The target is an N-acetyltransferase domain-containing protein from Mesorhizobium: MGGSAATGYVLKRLRPTAQGFDRLKEESRQEGYWMLVRLADGWASGRNIFRKRGEVLFGAWHGDELVGVCGLNIDPYFDDRGQGRVRHLFVSAPHRRKGVGRMLVETVIDRARDYFAVLNTRAPKEAFGFYEGLGFKRMEGEEFVTHRVAFGTGG

The starting design is a minibinder of 67 residues: NKEEEKKKVEKAYKQFKEALKEMKKKGQITAEQEKEALAFLLPFIKKGPDALNIGIDFIYENFYGFK

A model of the two together, with the target as the first chain:
Amino acid sequence: MGGSAATGYVLKRLRPTAQGFDRLKEESRQEGYWMLVRLADGWASGRNIFRKRGEVLFGAWHGDELVGVCGLNIDPYFDDRGQGRVRHLFVSAPHRRKGVGRMLVETVIDRARDYFAVLNTRAPKEAFGFYEGLGFKRMEGEEFVTHRVAFGTGG
Amino acid sequence: NKEEEKKKVEKAYKQFKEALKEMKKKGQITAEQEKEALAFLLPFIKKGPDALNIGIDFIYENFYGFK
Repeated sequence: MGGSAATGYVLKRLRPTAQGFDRLKEESRQEGYWMLVRLADGWASGRNIFRKRGEVLFGAWHGDELVGVCGLNIDPYFDDRGQGRVRHLFVSAPHRRKGVGRMLVETVIDRARDYFAVLNTRAPKEAFGFYEGLGFKRMEGEEFVTHRVAFGTGG
Repeated sequence: NKEEEKKKVEKAYKQFKEALKEMKKKGQITAEQEKEALAFLLPFIKKGPDALNIGIDFIYENFYGFK
């Protein structure tokens, strides 16, 4: 369990139709991010409802307020069900730098370990340290992946 | 069927092109970024509507100027 970041925060499965998601989506857009809009569109259209083996969408709540999102998909950029991808990580601005993002990604890692051989992400440079601190290794020369965690034997 | 999938691809591609034009008009991306995004998407178009949306998602999630 990562630190005492659980103070006041509860992680559980999320449907993007849940109360508070639209507000979080709007906040993300005002900051110039599209990931929650794309998440919502994929869900509403049926293209991605996180139902394939291993897939999940997590939310983070502070009290009754939804304040963070992170998902896990079979990696759509590879033809290989053994690869997972961290998707749609977003934490509401007032709740940043309080361990919420770490909690979300750690929970995704814990689940991914049981379903995938590797877990991929493509992080902006500003987040390199964040993912590396969570055990991801930097990848060179990969168009779709900057960082990857390889899981050991135990599959 | 194949004909309906082709129509879905064409519609989604046209909608994305219009979105890029609007983003460029608003100064969110440059003409070079618009061209780069469309070039990136070309191989996904050939693979059908699901692949096209995967490529579009990648652009929105990962290209500079699309944040």

All structures and outcomes here are computed rather than measured, with each effect judged from a predicted interface.

The site mixes aromatic side chains with arginines, and the binder meets it mainly through its third helix. There, binder F58 rests against target Y77, R122 and F144, while binder D57 and E61 form salt bridges with target R38 and R87, respectively. From the binder's second helix, F40 and F44 also lean on target F144. Each variant is made from the baseline, meaning the best design so far, and compared with it.

## Aspartate at 58

Is the F58->D variant predicted to be a stronger or weaker binder than the starting design? Weaker.

The binder's phenylalanine lies against target Y77, R122 and F144, and its backbone hydrogen bonds to Y77. With aspartate, the binder has no reliable placement on the target. An acid might seem a good partner for the arginine, but it probably suits the neighbouring aromatic rings poorly. The baseline keeps F58.

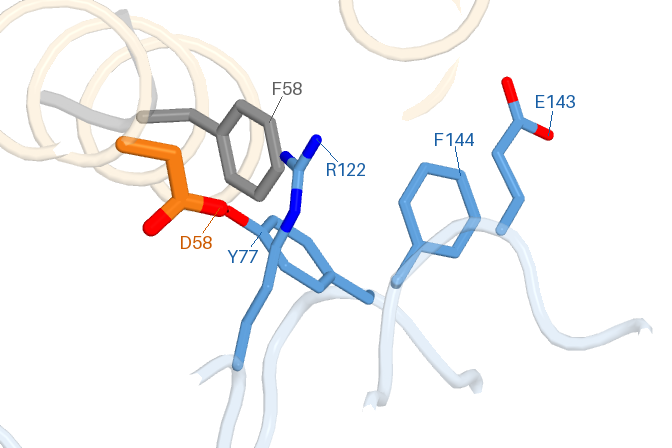
F58->D beside target Y77, R122, E143 and F144, with the old side chain in gray, the new one in orange and target residues in blue. In every panel, a dashed line is a polar contact in that particular model; only those that persist from model to model count as bonds in the text.

## Asparagine in the loop

With Q28->N, is the binder expected to become less sticky toward the target? Yes, less sticky.

Binder Q28 sits in the loop after the first helix and only grazes target R29. Asparagine keeps the amide and is one carbon shorter, yet the pose becomes uncertain. So faint a contact does not explain the loss, and the mutation is dropped.

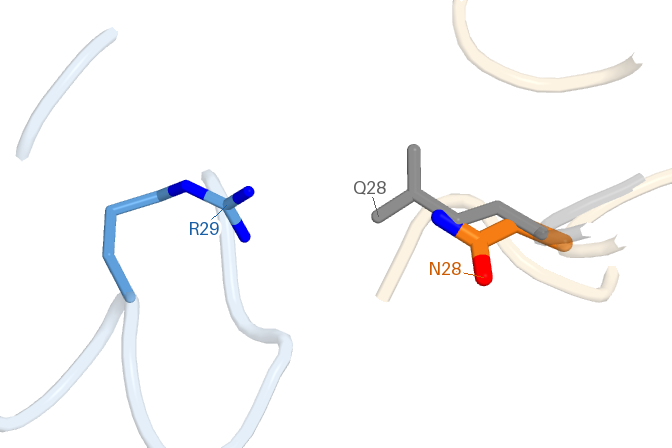
Q28->N near target R29, with the variant laid onto the baseline's pose.

## Opposite charges at 53 and 54

How would N53->E/I54->K change the binder's engagement with the target? It leaves predicted engagement about the same.

In the binder's third helix, N53 lies against target R47, and I54 against target P76 and Y77, with a backbone hydrogen bond to the latter. The new glutamate finds no lasting partner, and the lysine just brushes target Y77 and F144. The original contacts seem dispensable in this pose, though one mutation could be offsetting the other. The baseline stays as it is.

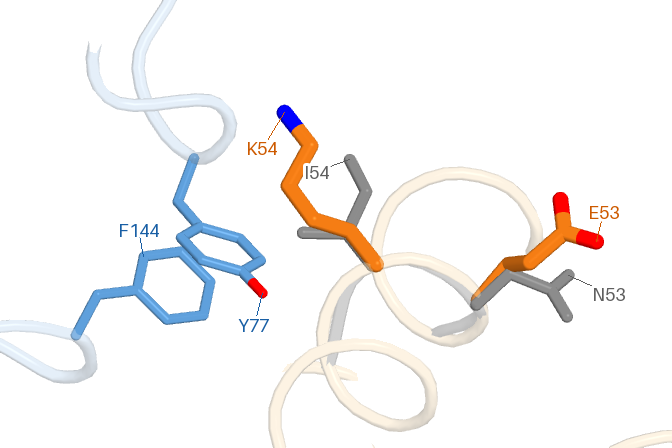
N53->E/I54->K with target Y77 and F144, the baseline binder laid onto the variant's pose.

## Tyrosine at 53, aspartate at 56

Is N53->Y/I56->D modelled as a stronger or weaker binder than the baseline? Weaker.

Before the change, binder N53 meets target R47 and binder I56 lightly touches target R38. Afterwards, the complex is too uncertain to read contacts from. Aspartate is a poor helix former and removes a hydrophobic side chain, which may unsettle the third helix, but the bulky tyrosine could also be responsible. Neither is kept.

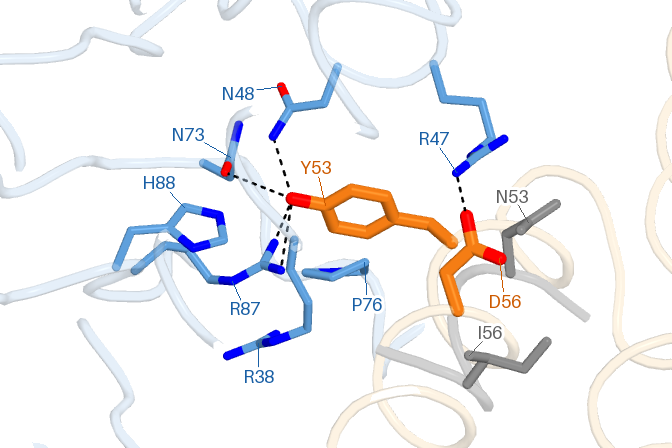
N53->Y/I56->D among target residues including R38, R47, P76 and R87.

## Lysine at 28, glutamate at 58

Does Q28->K/F58->E make the binder less sticky toward the target? Yes, according to the prediction.

Binder Q28 has only its glancing contact with target R29 to lose, whereas binder F58 covers target Y77, R122 and F144. No dependable pose emerges for the variant. The result echoes F58->D and fits the idea that an acid is unwelcome at 58, although the lysine's share cannot be separated out. The starting design remains the baseline.

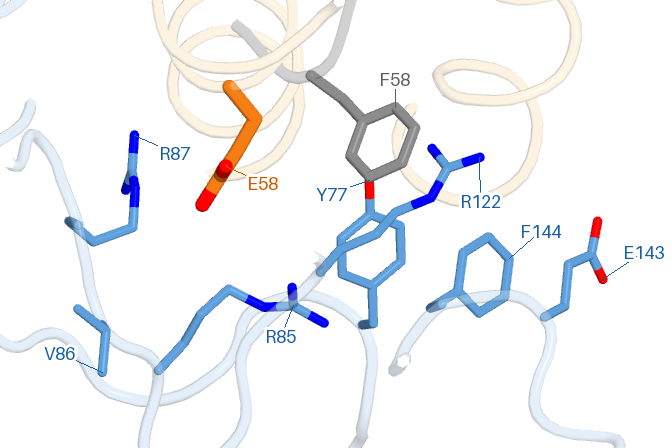
The F58->E mutation, with target residues including Y77, R87, R122 and F144.

## Leucines at 26 and 58

What does K26->L/F58->L do to engagement with the target? It strengthens the modelled engagement.

In the binder's first helix, K26 has no regular partner, while L26 skims target R29 and W34. Binder L58 still sits against target Y77 and F144, without the phenylalanine's contact with target R122 or its backbone hydrogen bond. The pose shifts: binder E22 now forms a salt bridge with target R29 and rests on target W34, and binder Q28 hydrogen bonds to the target backbone at R29.

Unlike the acids, leucine keeps position 58 hydrophobic, which plausibly suits the aromatic patch. Neither mutation can take the credit alone, and both enter the baseline.

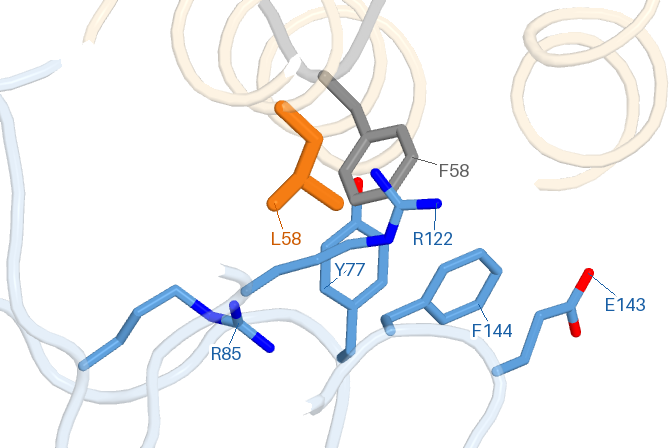
The F58->L mutation, with target Y77, R85, R122, E143 and F144.

## Glutamine at 53

Should we expect N53->Q to bind more strongly or more weakly than this new baseline? More weakly.

Binder N53 now hydrogen bonds to target R38 through both backbone and side chain, and touches target R47. Glutamine keeps the side-chain contacts but loses the backbone bond. Farther away, the newly gained contacts of binder E22 and Q28 disappear. The longer side chain may nudge the whole binder out of position, and N53 stays.

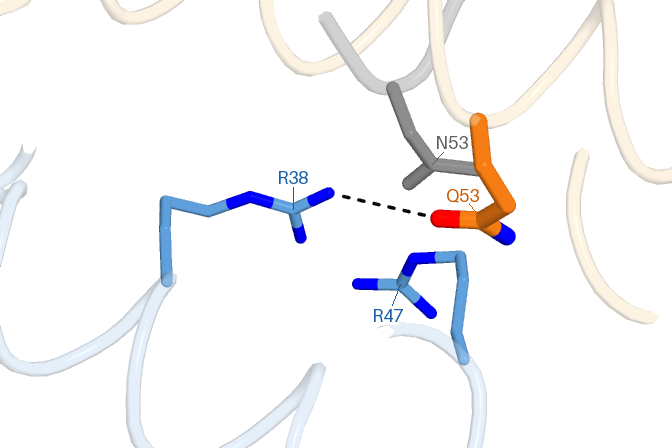
N53->Q with target R38 and R47.

## Glutamate at 55

With G55->E, does the binder become less sticky toward the target? No, it is predicted to become stickier.

Glycine at this third-helix position makes no consistent contact. Glutamate lies along target Y77, hydrogen bonds to it and forms a salt bridge with target R122. Its chemistry appears well matched, offering a short carbon stretch to the ring and a carboxylate to the polar groups.

The pose moves again. Binder D57 and L58 settle against target R38 and R87, respectively, and binder Q28 bonds to the target backbone at E31 instead of R29. Binder E22 and Q28 give up contacts with target W34. E55 is carried forward.

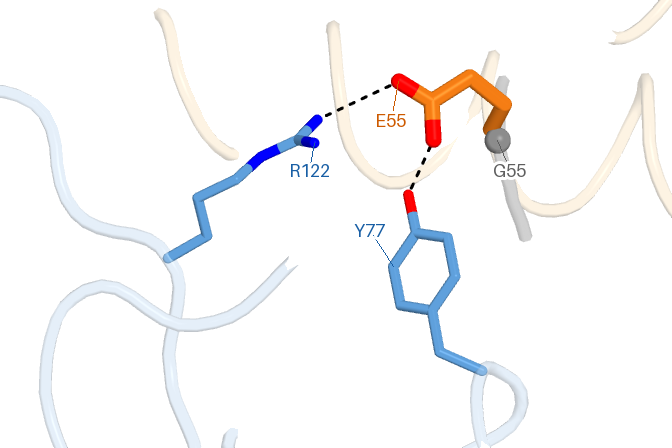
G55->E with target Y77 and R122.

## Tyrosine at 56

How would I56->Y alter the binder's engagement? It greatly weakens the computed engagement.

Binder I56 hardly reaches target R38, yet with tyrosine there the binder cannot be placed with confidence. Target contacts alone do not account for so large an effect. Isoleucine may support the binder's own helical packing, which would also fit the earlier variant containing I56->D. The baseline retains I56.

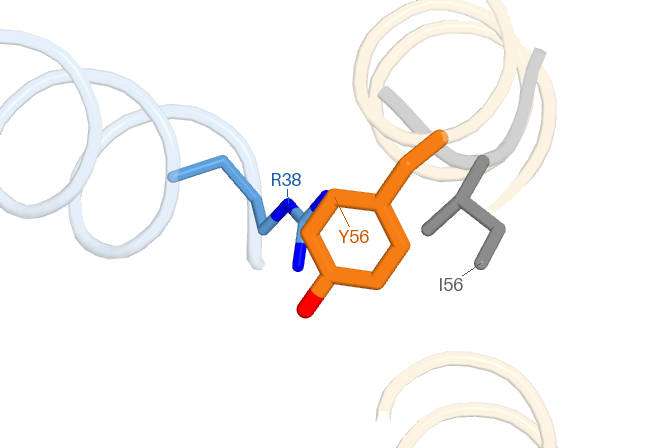
I56->Y near target R38, with the variant superimposed on the baseline's pose.

## Returning to position 28

On the present baseline, is Q28->N a stronger or weaker binder? Stronger, in the prediction.

Both glutamine and asparagine hydrogen bond to the backbone of target E31. The gains lie elsewhere: binder E22 hydrogen bonds to target W34, and binder F66 meets target L89.

This same mutation was unfavorable in the starting design, where residue 28 scarcely reached the target. The shorter amide perhaps helps only now that the shifted loop has a backbone partner within reach. A mutation's value can depend on the design around it, and this time N28 joins the baseline.

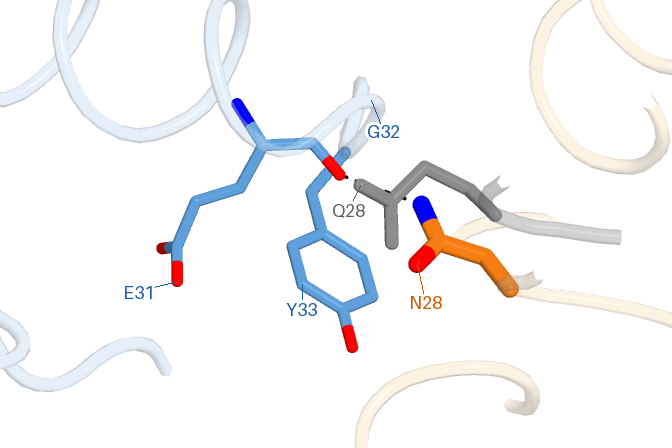
Q28->N with target E31, G32 and Y33.

## Phenylalanine at the C-terminus

Does K67->F leave the binder less sticky toward the target? No, it is modelled as stickier.

The binder's terminal lysine makes only fleeting contact with target R97 and E126. Phenylalanine nestles against target L89, A127 and F130, and its backbone hydrogen bonds to that of target R97. Neighbouring binder F66 loses its own contacts with target L89 and F130, so one ring takes over from another. F67 probably fits this hydrophobic patch better, and it is kept.

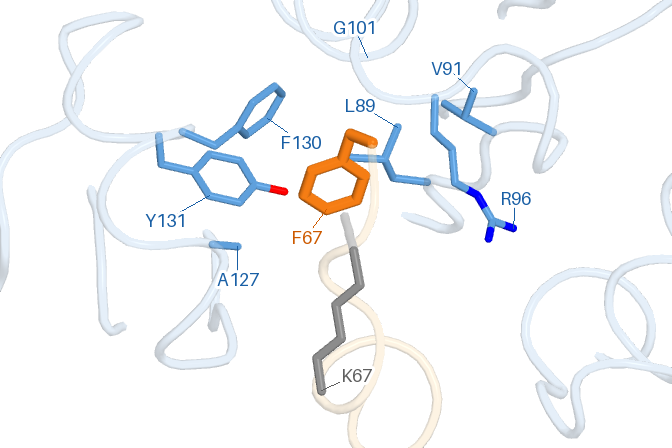
K67->F with target residues including L89, A127 and F130, the baseline binder laid onto the variant's pose.

## Returning to position 53

How would N53->Q change engagement in this setting? It weakens predicted engagement.

Glutamine again hydrogen bonds to target R38 and touches target R47, but lacks the backbone bond that asparagine makes to R38. Binder N28 gains a bond to the backbone of target G32, and binder L58 reaches target P76, while binder E55 loses its salt bridge with target R122. In both settings, the extra length seems to disturb contacts elsewhere. The baseline is unchanged.

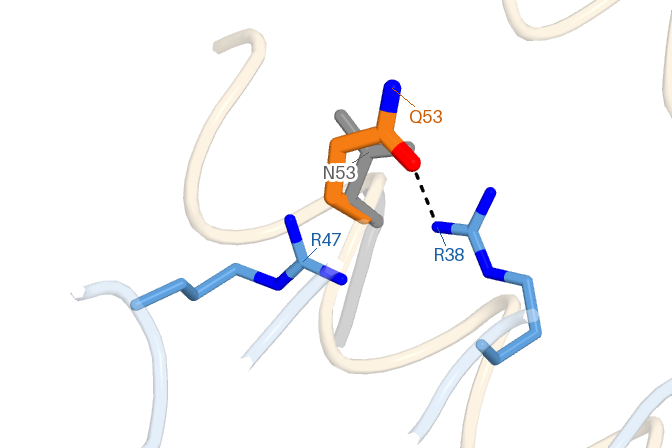
N53->Q beside target R38 and R47.

## Glycine at 55

Is the E55->G variant expected to be a stronger or weaker binder than the baseline? Far weaker.

Going back to glycine removes the hydrogen bond to target Y77 and the salt bridge with target R122, leaving only a light touch on the tyrosine. Binder L58 also parts from target R87. Binder N53, I54 and D57 pick up contacts with target R47, Y77 and R87, respectively, but these apparently cannot replace what glutamate provides. E55 stays.

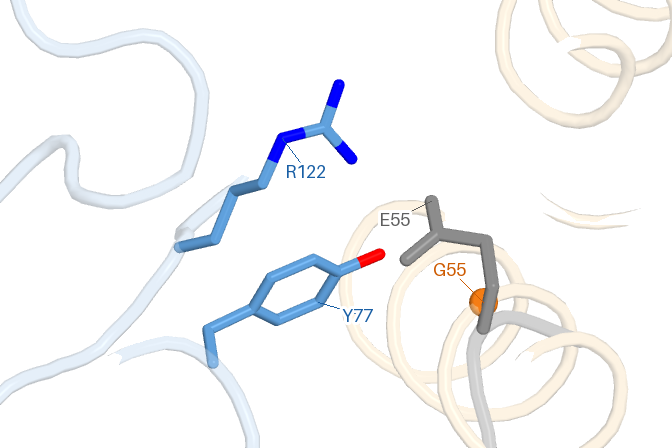
E55->G with target Y77 and R122.

## Leucine at 55

With E55->L, does the binder become less sticky? Yes, its predicted stickiness falls sharply.

Leucine rests against target Y77 and F144 but can form neither the hydrogen bond nor the salt bridge. Binder F44 also loses contact with target Y77. Filling the space is apparently not enough, which suggests that the polar end of glutamate matters. Leucine is not adopted.

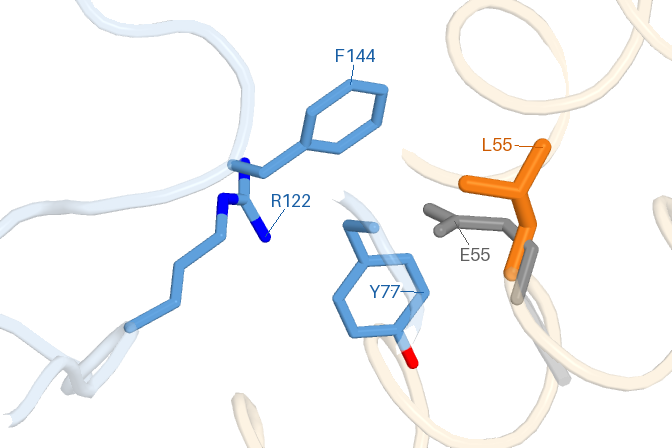
E55->L with target Y77, R122 and F144.

## Lysine at 15

What would Q15->K do to the binder's engagement? It weakens the modelled engagement by a wide margin.

Neither residue at this first-helix position keeps contact with the target. Even so, binder E22 loses its hydrogen bond to target W34, binder F40 leaves target E143 and binder F67 leaves target L89, while binder F66 gains target R96. No direct contact explains this, though the added positive charge might disturb the binder or be repelled by the arginine-rich site. Q15 is retained.

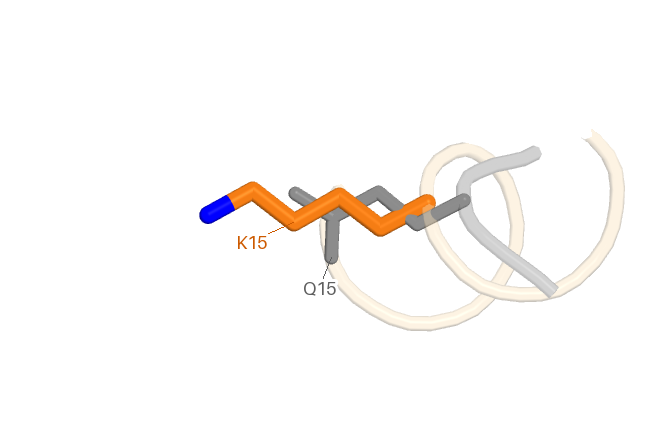
Q15->K, with no target residue close enough to be drawn.

## Glutamines at 55 and 61

Is E55->Q/E61->Q a stronger or weaker binder than the baseline? It is predicted to be far weaker.

Glutamine has roughly glutamate's shape without its charge. Binder Q55 merely grazes target Y77 and F144, losing the bonds to target Y77 and R122. Binder E61 lies against target R87 and H88, forming a salt bridge with the arginine and hydrogen bonds to the histidine's side chain and backbone. Q61 instead bonds to target T121 and the backbone of target V86.

Other contacts rearrange too, including a new salt bridge from binder D57 to target R87. Lost charge pairing is a likely cause of the drop, but the contribution of position 61 is not isolated. Both glutamates stay.

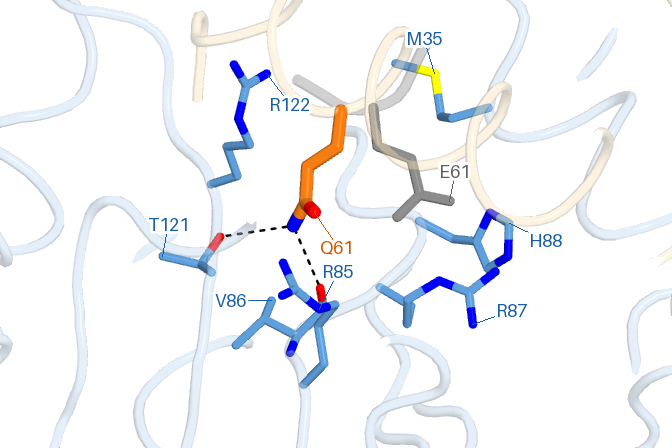
The E61->Q mutation, with target residues including V86, R87, H88 and T121.

## What the target wants

The best design overall carries K26->L/Q28->N/G55->E/F58->L/K67->F: NKEEEKKKVEKAYKQFKEALKEMKKLGNITAEQEKEALAFLLPFIKKGPDALNIEIDLIYENFYGFF

It is predicted to bind far better than the starting design, and its interface is modelled with confidence.

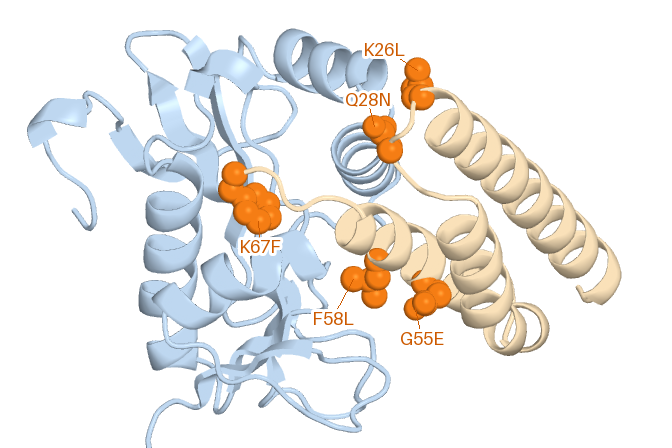
The whole final complex, with the target in pale blue, the binder in pale orange and side chains that differ from the start as orange spheres.

The predictions favor a third helix that presents acids to the target's arginines. The clearest case is binder E55, which engages target Y77 and R122 and cannot be replaced by glycine or leucine without a large loss. Binder D57 and E61 pair with target R38 and R87, though neither is tested alone. Placement matters, because binder position 58 does better with a hydrophobic side chain against target Y77, near where binder F40 and F44 cover target F144.

Around this centre, the predictions favor phenylalanine at binder position 67 for the patch of target L89, A127 and F130. Binder Y60 and Y64, never varied, add aromatic contacts around target W34 and Y33. Asparagine is preferred at binder position 53, beside target R38, and at 28 once the loop lies by the backbone of target E31.

The changes to avoid in the binder, by the same predictions, are an acid at 58, loss of the carboxylate at 55 and glutamine at 53. Tyrosine at 56 and lysine at 15 are also strongly disfavored, even though those positions have little or no contact with the target.